# Minibinder designs against a Streptomyces DUF6193 family protein

The target was a DUF6193 family natural product biosynthesis protein from Streptomyces.

Target sequence: MSAHQTMICQEVIFDDGQQCPHNHGMTNTVEAAWHEVLTTTGEPRRPEGSPLAAPFAELVLVAHAEPLLRQLYPWTGMWELHFSRCTEIRHTWDIPYIGTLADGRYYVEGPSRTSPRIAETDSAQAAVAMVIDRLPPHCCPAFIGNAEELAAYEIRRHVATCR

Starting minibinder sequence: MSEELYEAMDDIVYYLMMGDEEEMKDAIRDAVENGITREDLEDAAKEHIKQQSALQLVMDALDELEAQ

Predicted complex (target, then binder):
């Protein structure tokens, strides 16, 4: 029986024995971030509020309901919901993000700031599905650390796998 | 908000999340030099940044600029 093993590098997925970083009960950082975003967007204190607030709160709820997104680190700015593969600054910026339009619809854009807009939709579910469809293969729970530490970890795992 | 303020805030949030603190501070400085007030920046940051830790980093940078 051959002892040869198919080598899998960055661009090729090794499905058997997939190894994502596992934090022993330390997913609290990701859960705490979602809780904060849900809380701050779900209960605005200002009477006049922004017309973007209700659509954005719905977006956050819909995204949080998805296991593949809930495992990522959420951050927000400019009424956009972004997903980072790591929990600390510098964040990754390799996943499309969802923003809100003045008319209460959503846009899907990125991952690059200069990328053409992918779509506009009145459905938070459709917007979230478009992001999920564009996640990196085998997208793991967010790495506890910054983007440089994540990149170093991924290099070491690819080297070990390719040996 | 004005287009100029929006563009400034978009850059500030970007540089903040990318860990480029000096570029973030430069974006704040450029906004002030173009006539955007500290009050306008503070109000925009509070409206657009929903996470308190991120907001605090922006507020700290505003305080640092004002103290010079």
């Amino acid at each position: 029986m051959s002892a040869h093993q198919t080598m899998i590098c960055q661009e090729v997925i090794f499905d058997d024995g997939q190894q994502c970083p596992h934090n022993h009960g330390m997913t609290n950082t990701v859960e705490a971030a979602w809780h904060e975003v849900l809380t701050t967007t779900g209960e605005p204190r200002r009477p006049e509020g922004s017309p973007l607030a209700a659509p954005f709160a719905e977006l956050v709820l819909v995204a949080h309901a998805e296991p593949l997104l809930r495992q990522l680190y959420p951050w927000t700015g400019m009424w956009e919901l972004h997903f980072s593969r790591c929990t600390e600054i510098r964040h990754t910026w390799d996943i499309p993000y969802i923003g809100t339009l003045a008319d209460g619809r959503y846009y899907v854009e990125g991952p690059s700031r200069t990328s053409p807009r992918i779509a506009e939709t009145d459905s938070a579910q459709a917007a979230v599905a478009m992001v999920i469809d564009r996640l990196p293969p085998h997208c793991c729970p967010a790495f506890i650390g910054n983007a440089e530490e994540l990149a170093a970890y991924e290099i070491r795992r690819h080297v070990a796998t390719c040996r | 908000m004005s287009e100029e303020l929006y563009e400034a805030m978009d850059d500030i949030v970007y540089y903040l999340m990318m860990g480029d603190e000096e570029e973030m501070k430069d974006a704040i400085r450029d906004a002030v030099e173009n006539g955007i007030t500290r009050e306008d920046l503070e109000d925009a940051a509070k409206e657009h940044i929903k996470q308190q830790s991120a907001l605090q980093l922006v507020m700290d940078a505003l305080d640092e600029l004002e103290a010079q």

All structures and binding effects described here were computed rather than measured.

## Design 1: p.Gln52Ala

With p.Gln52Ala, the modelled interaction got weaker than in the starting design. The binder's Gln52, in helix 4, had hydrogen-bonded through its backbone to the target's Glu36, whereas alanine kept no steady contact. The neighbouring binder loop also lost contacts with target Trp79 and Thr76. Alanine has the same backbone groups, so the polar side chain may have helped position this segment.

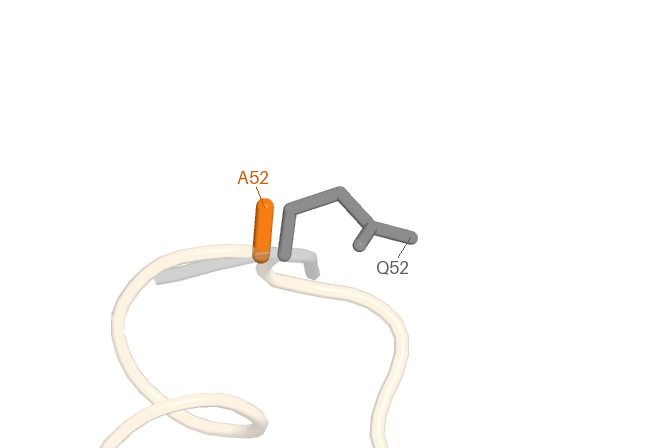
The p.Gln52Ala site, with the old binder overlaid on the new pose, the old side chain gray and the new one orange; target residues, blue in close-ups, are too distant to be drawn. Each close-up shows one of several predicted models, with close polar atoms joined by dashes; a bond that most other predictions lack is treated as absent in the text.

## Design 2: p.Met18Arg

The p.Met18Arg swap was predicted to diminish binding. In binder helix 1, Met18 had rested against the target's Arg90, His91 and Trp93. Arginine kept the Trp93 contact and made a backbone hydrogen bond to Arg90, but no longer lay against Arg90 or His91. An uncharged side chain probably suited this partly aromatic, partly basic patch better.

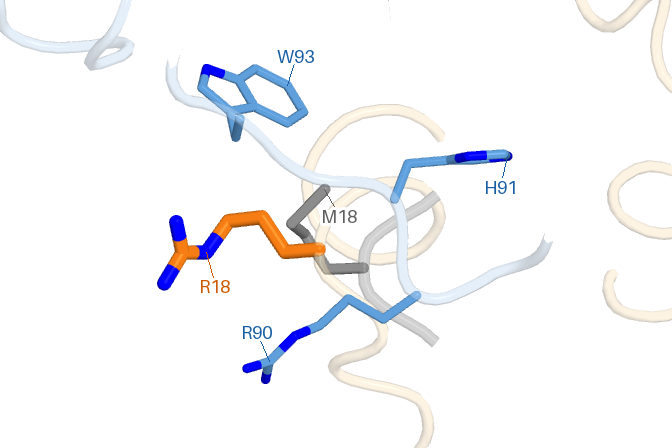
The p.Met18Arg swap with target Arg90, His91 and Trp93.

## Design 3: p.Tyr14Trp

The binder carrying p.Tyr14Trp was predicted to bind more weakly. Its original Tyr14, in helix 1, had touched both Trp93 and Arg113 of the target, while tryptophan met only Arg113. Binder Gln51 also lost contact with target Trp75. The larger ring apparently could not settle against both of tyrosine's partners.

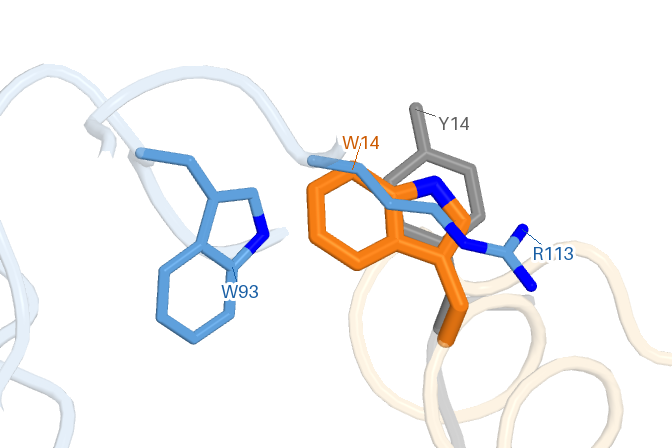
The p.Tyr14Trp swap with target Trp93 and Arg113.

## Design 4: p.His48Tyr

After p.His48Tyr, the modelled interaction got stronger, and this became the best design so far. His48, in binder helix 3, had lain against the target's Met78 and Trp79 and hydrogen-bonded to each. Tyrosine kept the packing without those bonds. Binder Glu47 now touched and hydrogen-bonded to Trp79, and the backbone of binder Lys50 bonded to target Thr76.

The larger, less polar ring plausibly suited the methionine and tryptophan surface while letting its neighbours supply the hydrogen bonds. Tyr48 was carried forward.

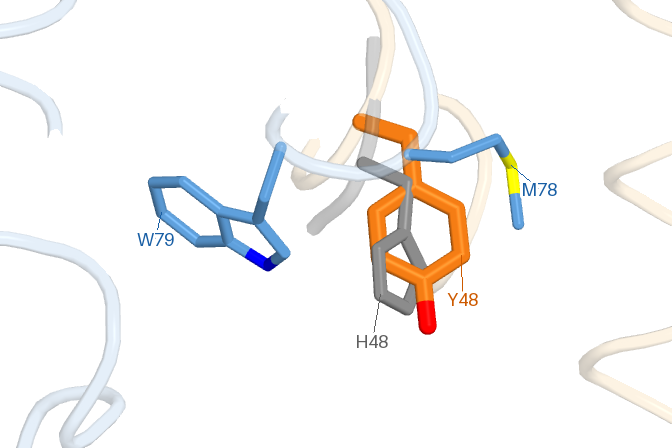
The p.His48Tyr swap with target Met78 and Trp79.

## Design 5: p.Tyr48Trp

The p.Tyr48Trp swap was predicted to diminish binding sharply relative to the best design so far. Tryptophan retained tyrosine's contacts with target Met78 and Trp79 and added backbone hydrogen bonds to Thr76 and Gly77. However, binder Glu47 lost its hydrogen bond to Trp79, and binder Lys50 lost contact with that ring. The extra bulk may have gained contacts at its neighbours' expense.

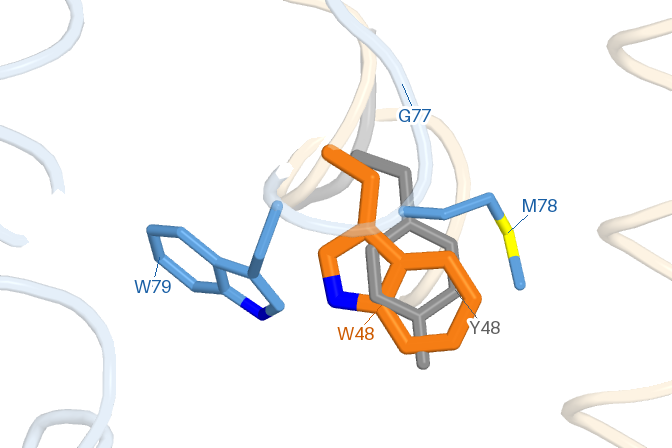
The p.Tyr48Trp swap with target Gly77, Met78 and Trp79.

## Design 6: p.Tyr6Asn

With p.Tyr6Asn, the binder was predicted to bind much more weakly. Both side chains at this helix 1 position touched the target's Met78, but the hydrogen bond from binder Glu47 to target Trp79 disappeared. A small polar amide probably covered the methionine less well than a broad aromatic ring.

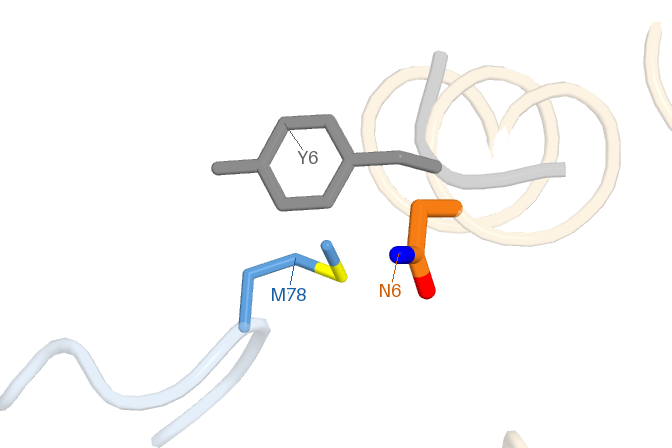
The p.Tyr6Asn swap with target Met78.

## Design 7: p.Met18Leu and p.Gln51Asn

Combining p.Met18Leu and p.Gln51Asn made the modelled interaction far weaker. In the best design so far, binder Met18 had touched target Trp93. Gln51, in the loop between binder helices 3 and 4, had contacted target Glu36, Val37 and Trp75 and hydrogen-bonded to the backbone of Pro74. Both replacements had shorter reach, but the variant could not be placed reliably on the target, and neither could be blamed alone.

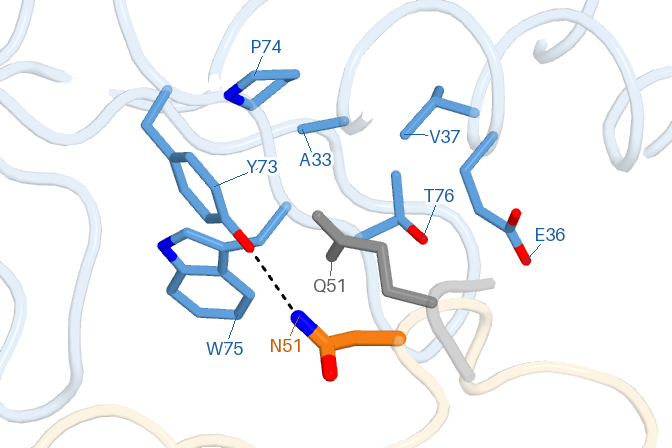
The p.Gln51Asn swap with target Ala33, Glu36, Val37, Tyr73, Pro74, Trp75 and Thr76.

## Design 8: p.Tyr14Thr and p.Glu47Asn

Together, p.Tyr14Thr and p.Glu47Asn were predicted to diminish binding greatly. The swaps removed the binder ring that had met target Trp93 and Arg113, and the carboxylate side chain at the binder position bonded to Trp79. Shorter side chains might have fallen short at either site, but no dependable pose emerged to show this.

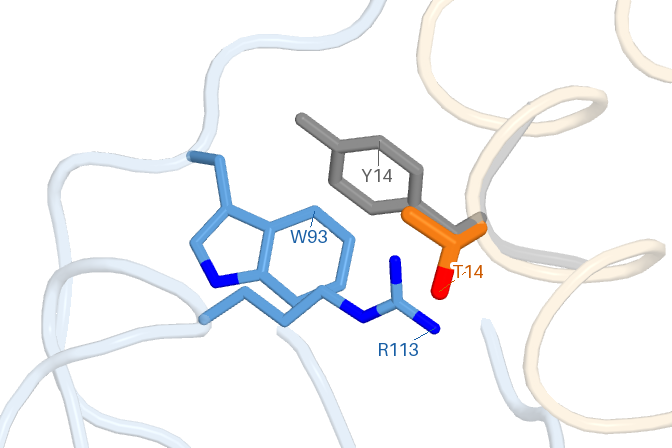
The p.Tyr14Thr swap, overlaid on the earlier design's pose, with target Trp93 and Arg113.

## Design 9: p.Val13Leu and p.Leu57Asn

The p.Val13Leu and p.Leu57Asn pair was predicted to bind far more weakly. Val13, in binder helix 1, had sat against target Met78, while Leu57, in helix 4, had only grazed target Ile89. Crowding by leucine or the loss of a hydrophobic helix residue could have been responsible. The variant's placement was too uncertain to tell.

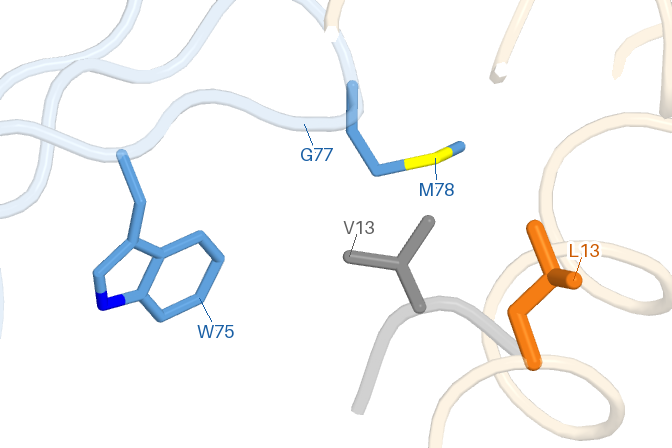
The p.Val13Leu swap, overlaid on the earlier design's pose, with target Trp75, Gly77 and Met78.

## Design 10: p.Gln52Pro

The modelled interaction got much weaker with p.Gln52Pro. Proline touched the target's Glu36 but, lacking a backbone NH, did not keep glutamine's hydrogen bond to it. Binder Gln51 lost its contacts with target Glu36 and Val37, and binder Glu47 lost its bond to Trp79. As with alanine, a nonpolar residue here seemed to unsettle the adjoining loop.

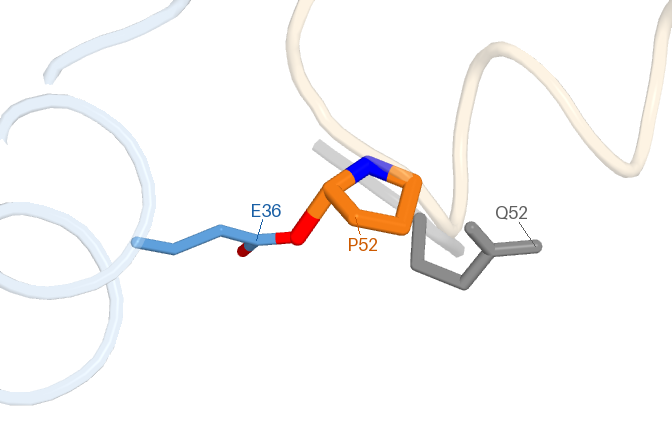
The p.Gln52Pro swap with target Glu36.

## Design 11: p.Met17Asp and p.Met18Tyr

A steep fall in binding was predicted for p.Met17Asp with p.Met18Tyr. Binder Met17 had lain against target Trp75 and shared a backbone hydrogen bond with His91, while Met18 had touched Trp93. The variant had no reliable pose. A short charged group and a rigid ring may have replaced the flexible methionines poorly, although their effects were not separated.

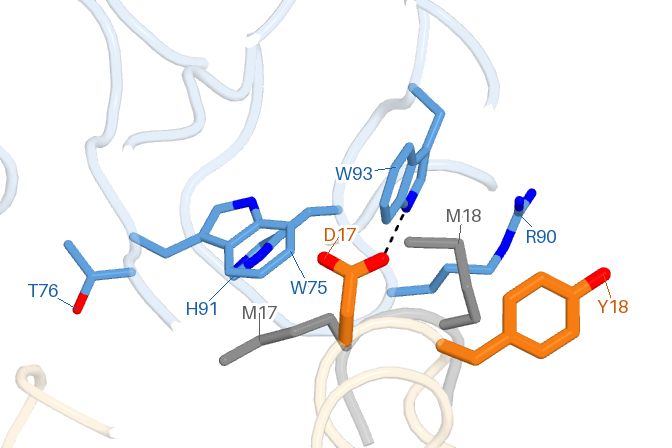
The p.Met17Asp and p.Met18Tyr swaps with target Trp75, Thr76, Arg90, His91 and Trp93.

## Design 12: p.Ile49Glu

On its own, p.Ile49Glu was predicted to diminish binding severely. Ile49, in the binder loop, had only brushed the target's Thr76, yet the glutamate variant could not be positioned with confidence. That slight contact did not explain the result. Isoleucine may instead have supported the loop's shape.

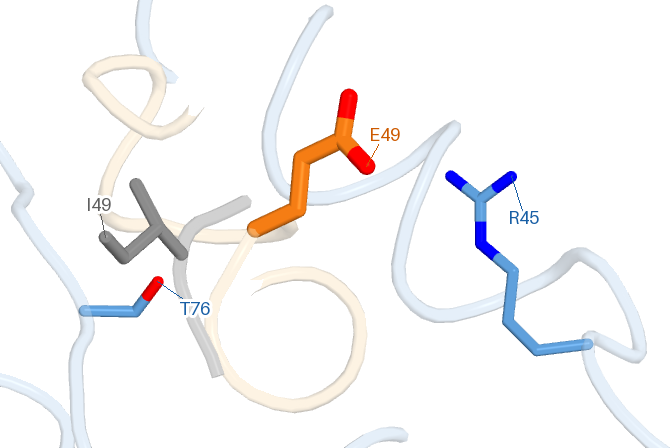
The p.Ile49Glu swap, overlaid on the earlier design's pose, with target Arg45 and Thr76.

## Design 13: p.Met17Ile

With p.Met17Ile, the modelled interaction became far weaker. Isoleucine kept methionine's contact with target Trp75 and its backbone bond to His91, and added packing against His91 and Trp93. Elsewhere, binder Lys50 lost its backbone hydrogen bonds to target Thr40 and Thr76. The branched side chain may have shifted the binder enough to disturb that loop.

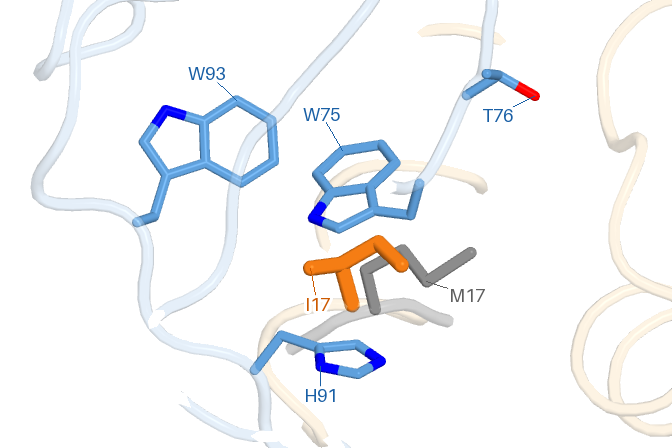
The p.Met17Ile swap with target Trp75, Thr76, His91 and Trp93.

## Design 14: p.Leu16Tyr and p.Gln51Asn

The binder with p.Leu16Tyr and p.Gln51Asn was predicted to bind much more weakly. Leu16, in binder helix 1, had made only glancing contact with target Ile89, whereas Gln51 had reached Glu36, Val37, Pro74 and Trp75. No trustworthy pose was found. Tyrosine might have crowded its surroundings, but its effect could not be separated from that of shortening residue 51.

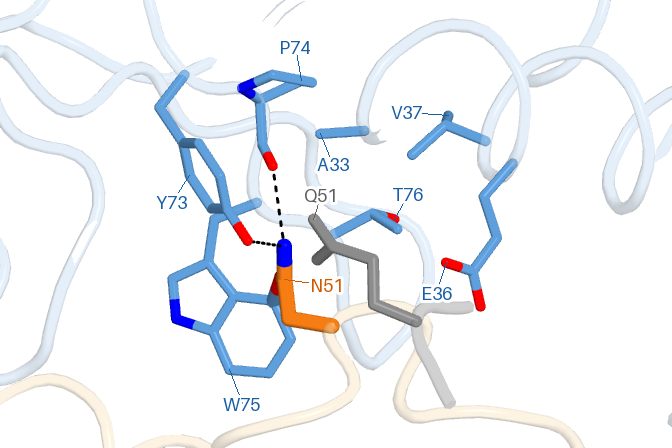
The p.Gln51Asn swap with target Ala33, Glu36, Val37, Tyr73, Pro74, Trp75 and Thr76.

## Design 15: p.Met18Glu and p.Tyr48Phe

Pairing p.Met18Glu with p.Tyr48Phe was predicted to diminish binding greatly. Binder Glu18 kept methionine's contact with target Trp93 and added a hydrogen bond to it. Phe48 met target Met78 and Trp79 as tyrosine had, but binder Glu47 lost its bond to Trp79. Either the new charge or the missing hydroxyl could have mattered.

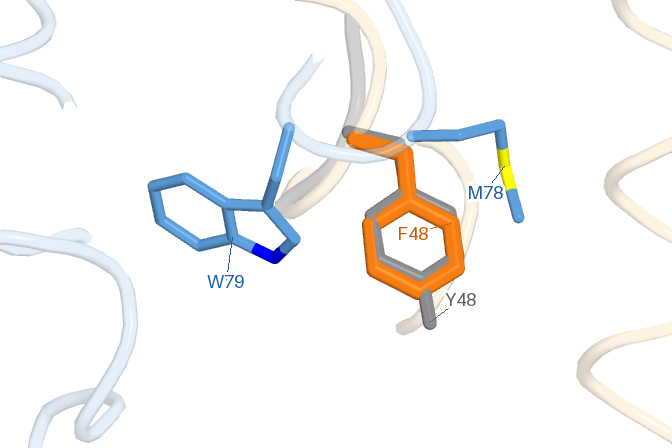
The p.Tyr48Phe swap with target Met78 and Trp79.

## Design 16: p.Tyr6Met

The p.Tyr6Met swap left the modelled interaction much weaker. Methionine scarcely reached the target's Met78, against which tyrosine had rested. Binder Glu47 and Lys50 lost hydrogen bonds to target Trp79 and Thr40, respectively, although helix 1 gained contacts with Ile89 and Trp93. Taken with the asparagine result, this suggested that tyrosine's shape mattered beyond simple hydrophobicity.

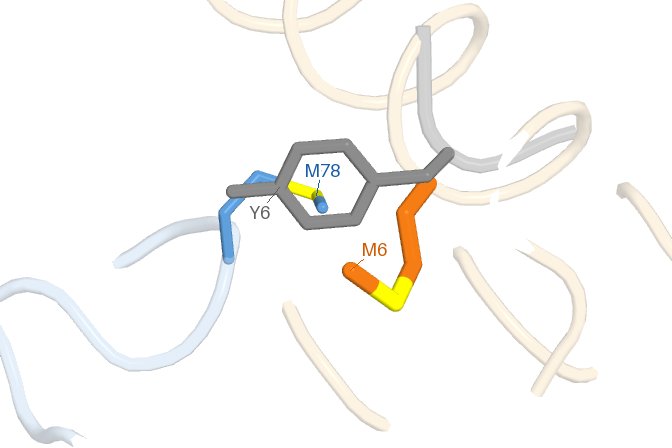
The p.Tyr6Met swap with target Met78.

## Design 17: p.Gln51Asn and p.Gln52Asn

The p.Gln51Asn and p.Gln52Asn pair was predicted to boost binding, and this became the best design so far. Binder Asn51 gave up glutamine's contacts with target Glu36 and Val37 but stayed against Trp75, hydrogen-bonding to the backbone of Thr76 as well as Pro74. Asn52 kept the backbone bond to Glu36, lay against that residue and added side-chain hydrogen bonds to Glu36 and Arg45. Binder Tyr48 also gained backbone bonds to target Thr76 and Gly77.

The shorter amides may have let this segment sit closer while still donating and accepting hydrogen bonds. Neither swap was tested alone, and Asn51 had fared poorly with other partners, so the credit belonged to the pair. Both were carried forward.

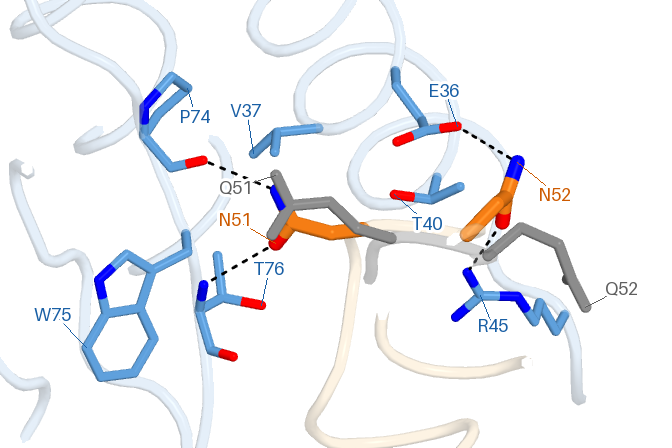
The p.Gln51Asn and p.Gln52Asn swaps with target Glu36, Val37, Thr40, Arg45, Pro74, Trp75 and Thr76.

## Design 18: p.Lys50Arg and p.Leu55Ile

With p.Lys50Arg and p.Leu55Ile, the binder was predicted to bind far more weakly than the best design so far. Arg50 kept most of lysine's contacts and added hydrogen bonds to the target backbone at Thr40 and Glu43. However, it lost Val37 and brought its positive charge near target Arg45. Ile55, in binder helix 4, lost leucine's contact with Arg45, while binder Glu47 and Tyr48 lost hydrogen bonds to Trp79, Thr76 and Gly77. Repulsion, lost packing or both could have contributed.

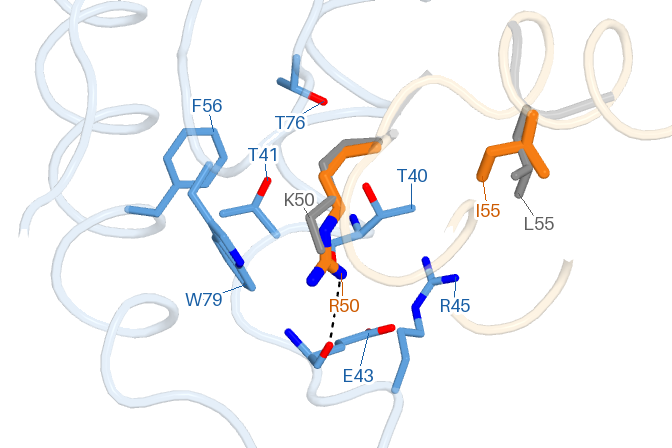
The p.Lys50Arg and p.Leu55Ile swaps with target Thr40, Thr41, Glu43, Arg45, Phe56, Thr76 and Trp79.

## Design 19: p.Tyr14Phe and p.Ser53Pro

The modelled interaction got far weaker with p.Tyr14Phe and p.Ser53Pro. Binder Tyr14 had met target Trp93 and Arg113, while Ser53, in helix 4, had just skimmed Glu36. Phenylalanine removed a hydroxyl, and proline could have distorted the helix. Without a credible pose, the cause remained open.

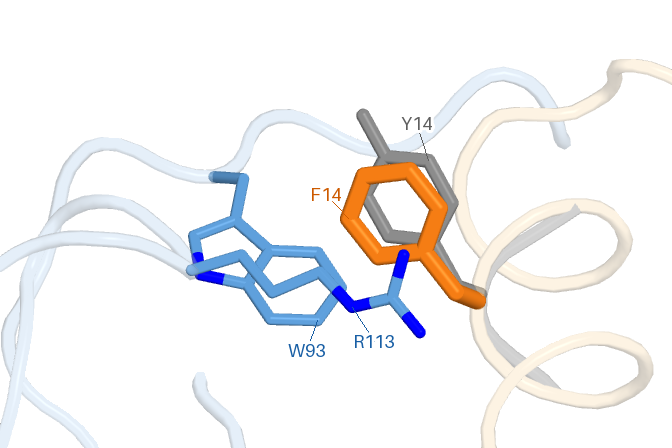
The p.Tyr14Phe swap, overlaid on the earlier design's pose, with target Trp93 and Arg113.

## The best design: p.His48Tyr, p.Gln51Asn and p.Gln52Asn

Design 17 was the best overall. It had a confidently modelled interface and was predicted to bind far more tightly than the starting design.

Final minibinder sequence: MSEELYEAMDDIVYYLMMGDEEEMKDAIRDAVENGITREDLEDAAKEYIKNNSALQLVMDALDELEAQ

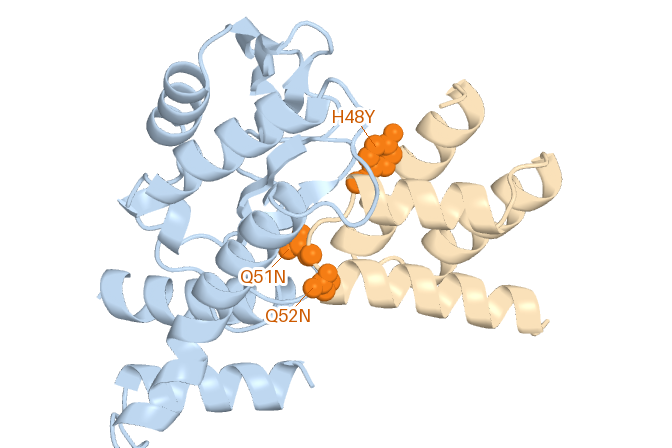
The whole final complex, with the target pale blue, the binder pale orange and the side chains that differ from the start as orange spheres.

## What the predictions favored against this target

Along binder helix 1, the predictions favored Tyr6 against target Met78, Tyr14 against Trp93 and Arg113, and flexible, uncharged methionines at 17 and 18 against Trp75, His91 and Trp93. Binder Met9 also touched Met78, and Asp10 and Asp11 formed salt bridges with Arg113, though these three were never varied.

From helix 3 into helix 4, they favored tyrosine at 48 over histidine or tryptophan against target Met78 and Trp79, with Glu47 hydrogen-bonded to Trp79. Ile49 was worth keeping, as were Lys50's backbone bonds to target Thr40 and Thr76. Paired short amides at 51 and 52 suited the target backbone at Pro74 and Thr76 and the charged Glu36 and Arg45.

The single swaps to avoid were asparagine or methionine at 6, tryptophan at 14 or 48, isoleucine at 17, arginine at 18, glutamate at 49, and alanine or proline at 52. Extra contacts at one position often came with losses elsewhere, so the predictions favored side chains that fitted their own patch while preserving the hydrogen bonds of binder residues 47 to 52.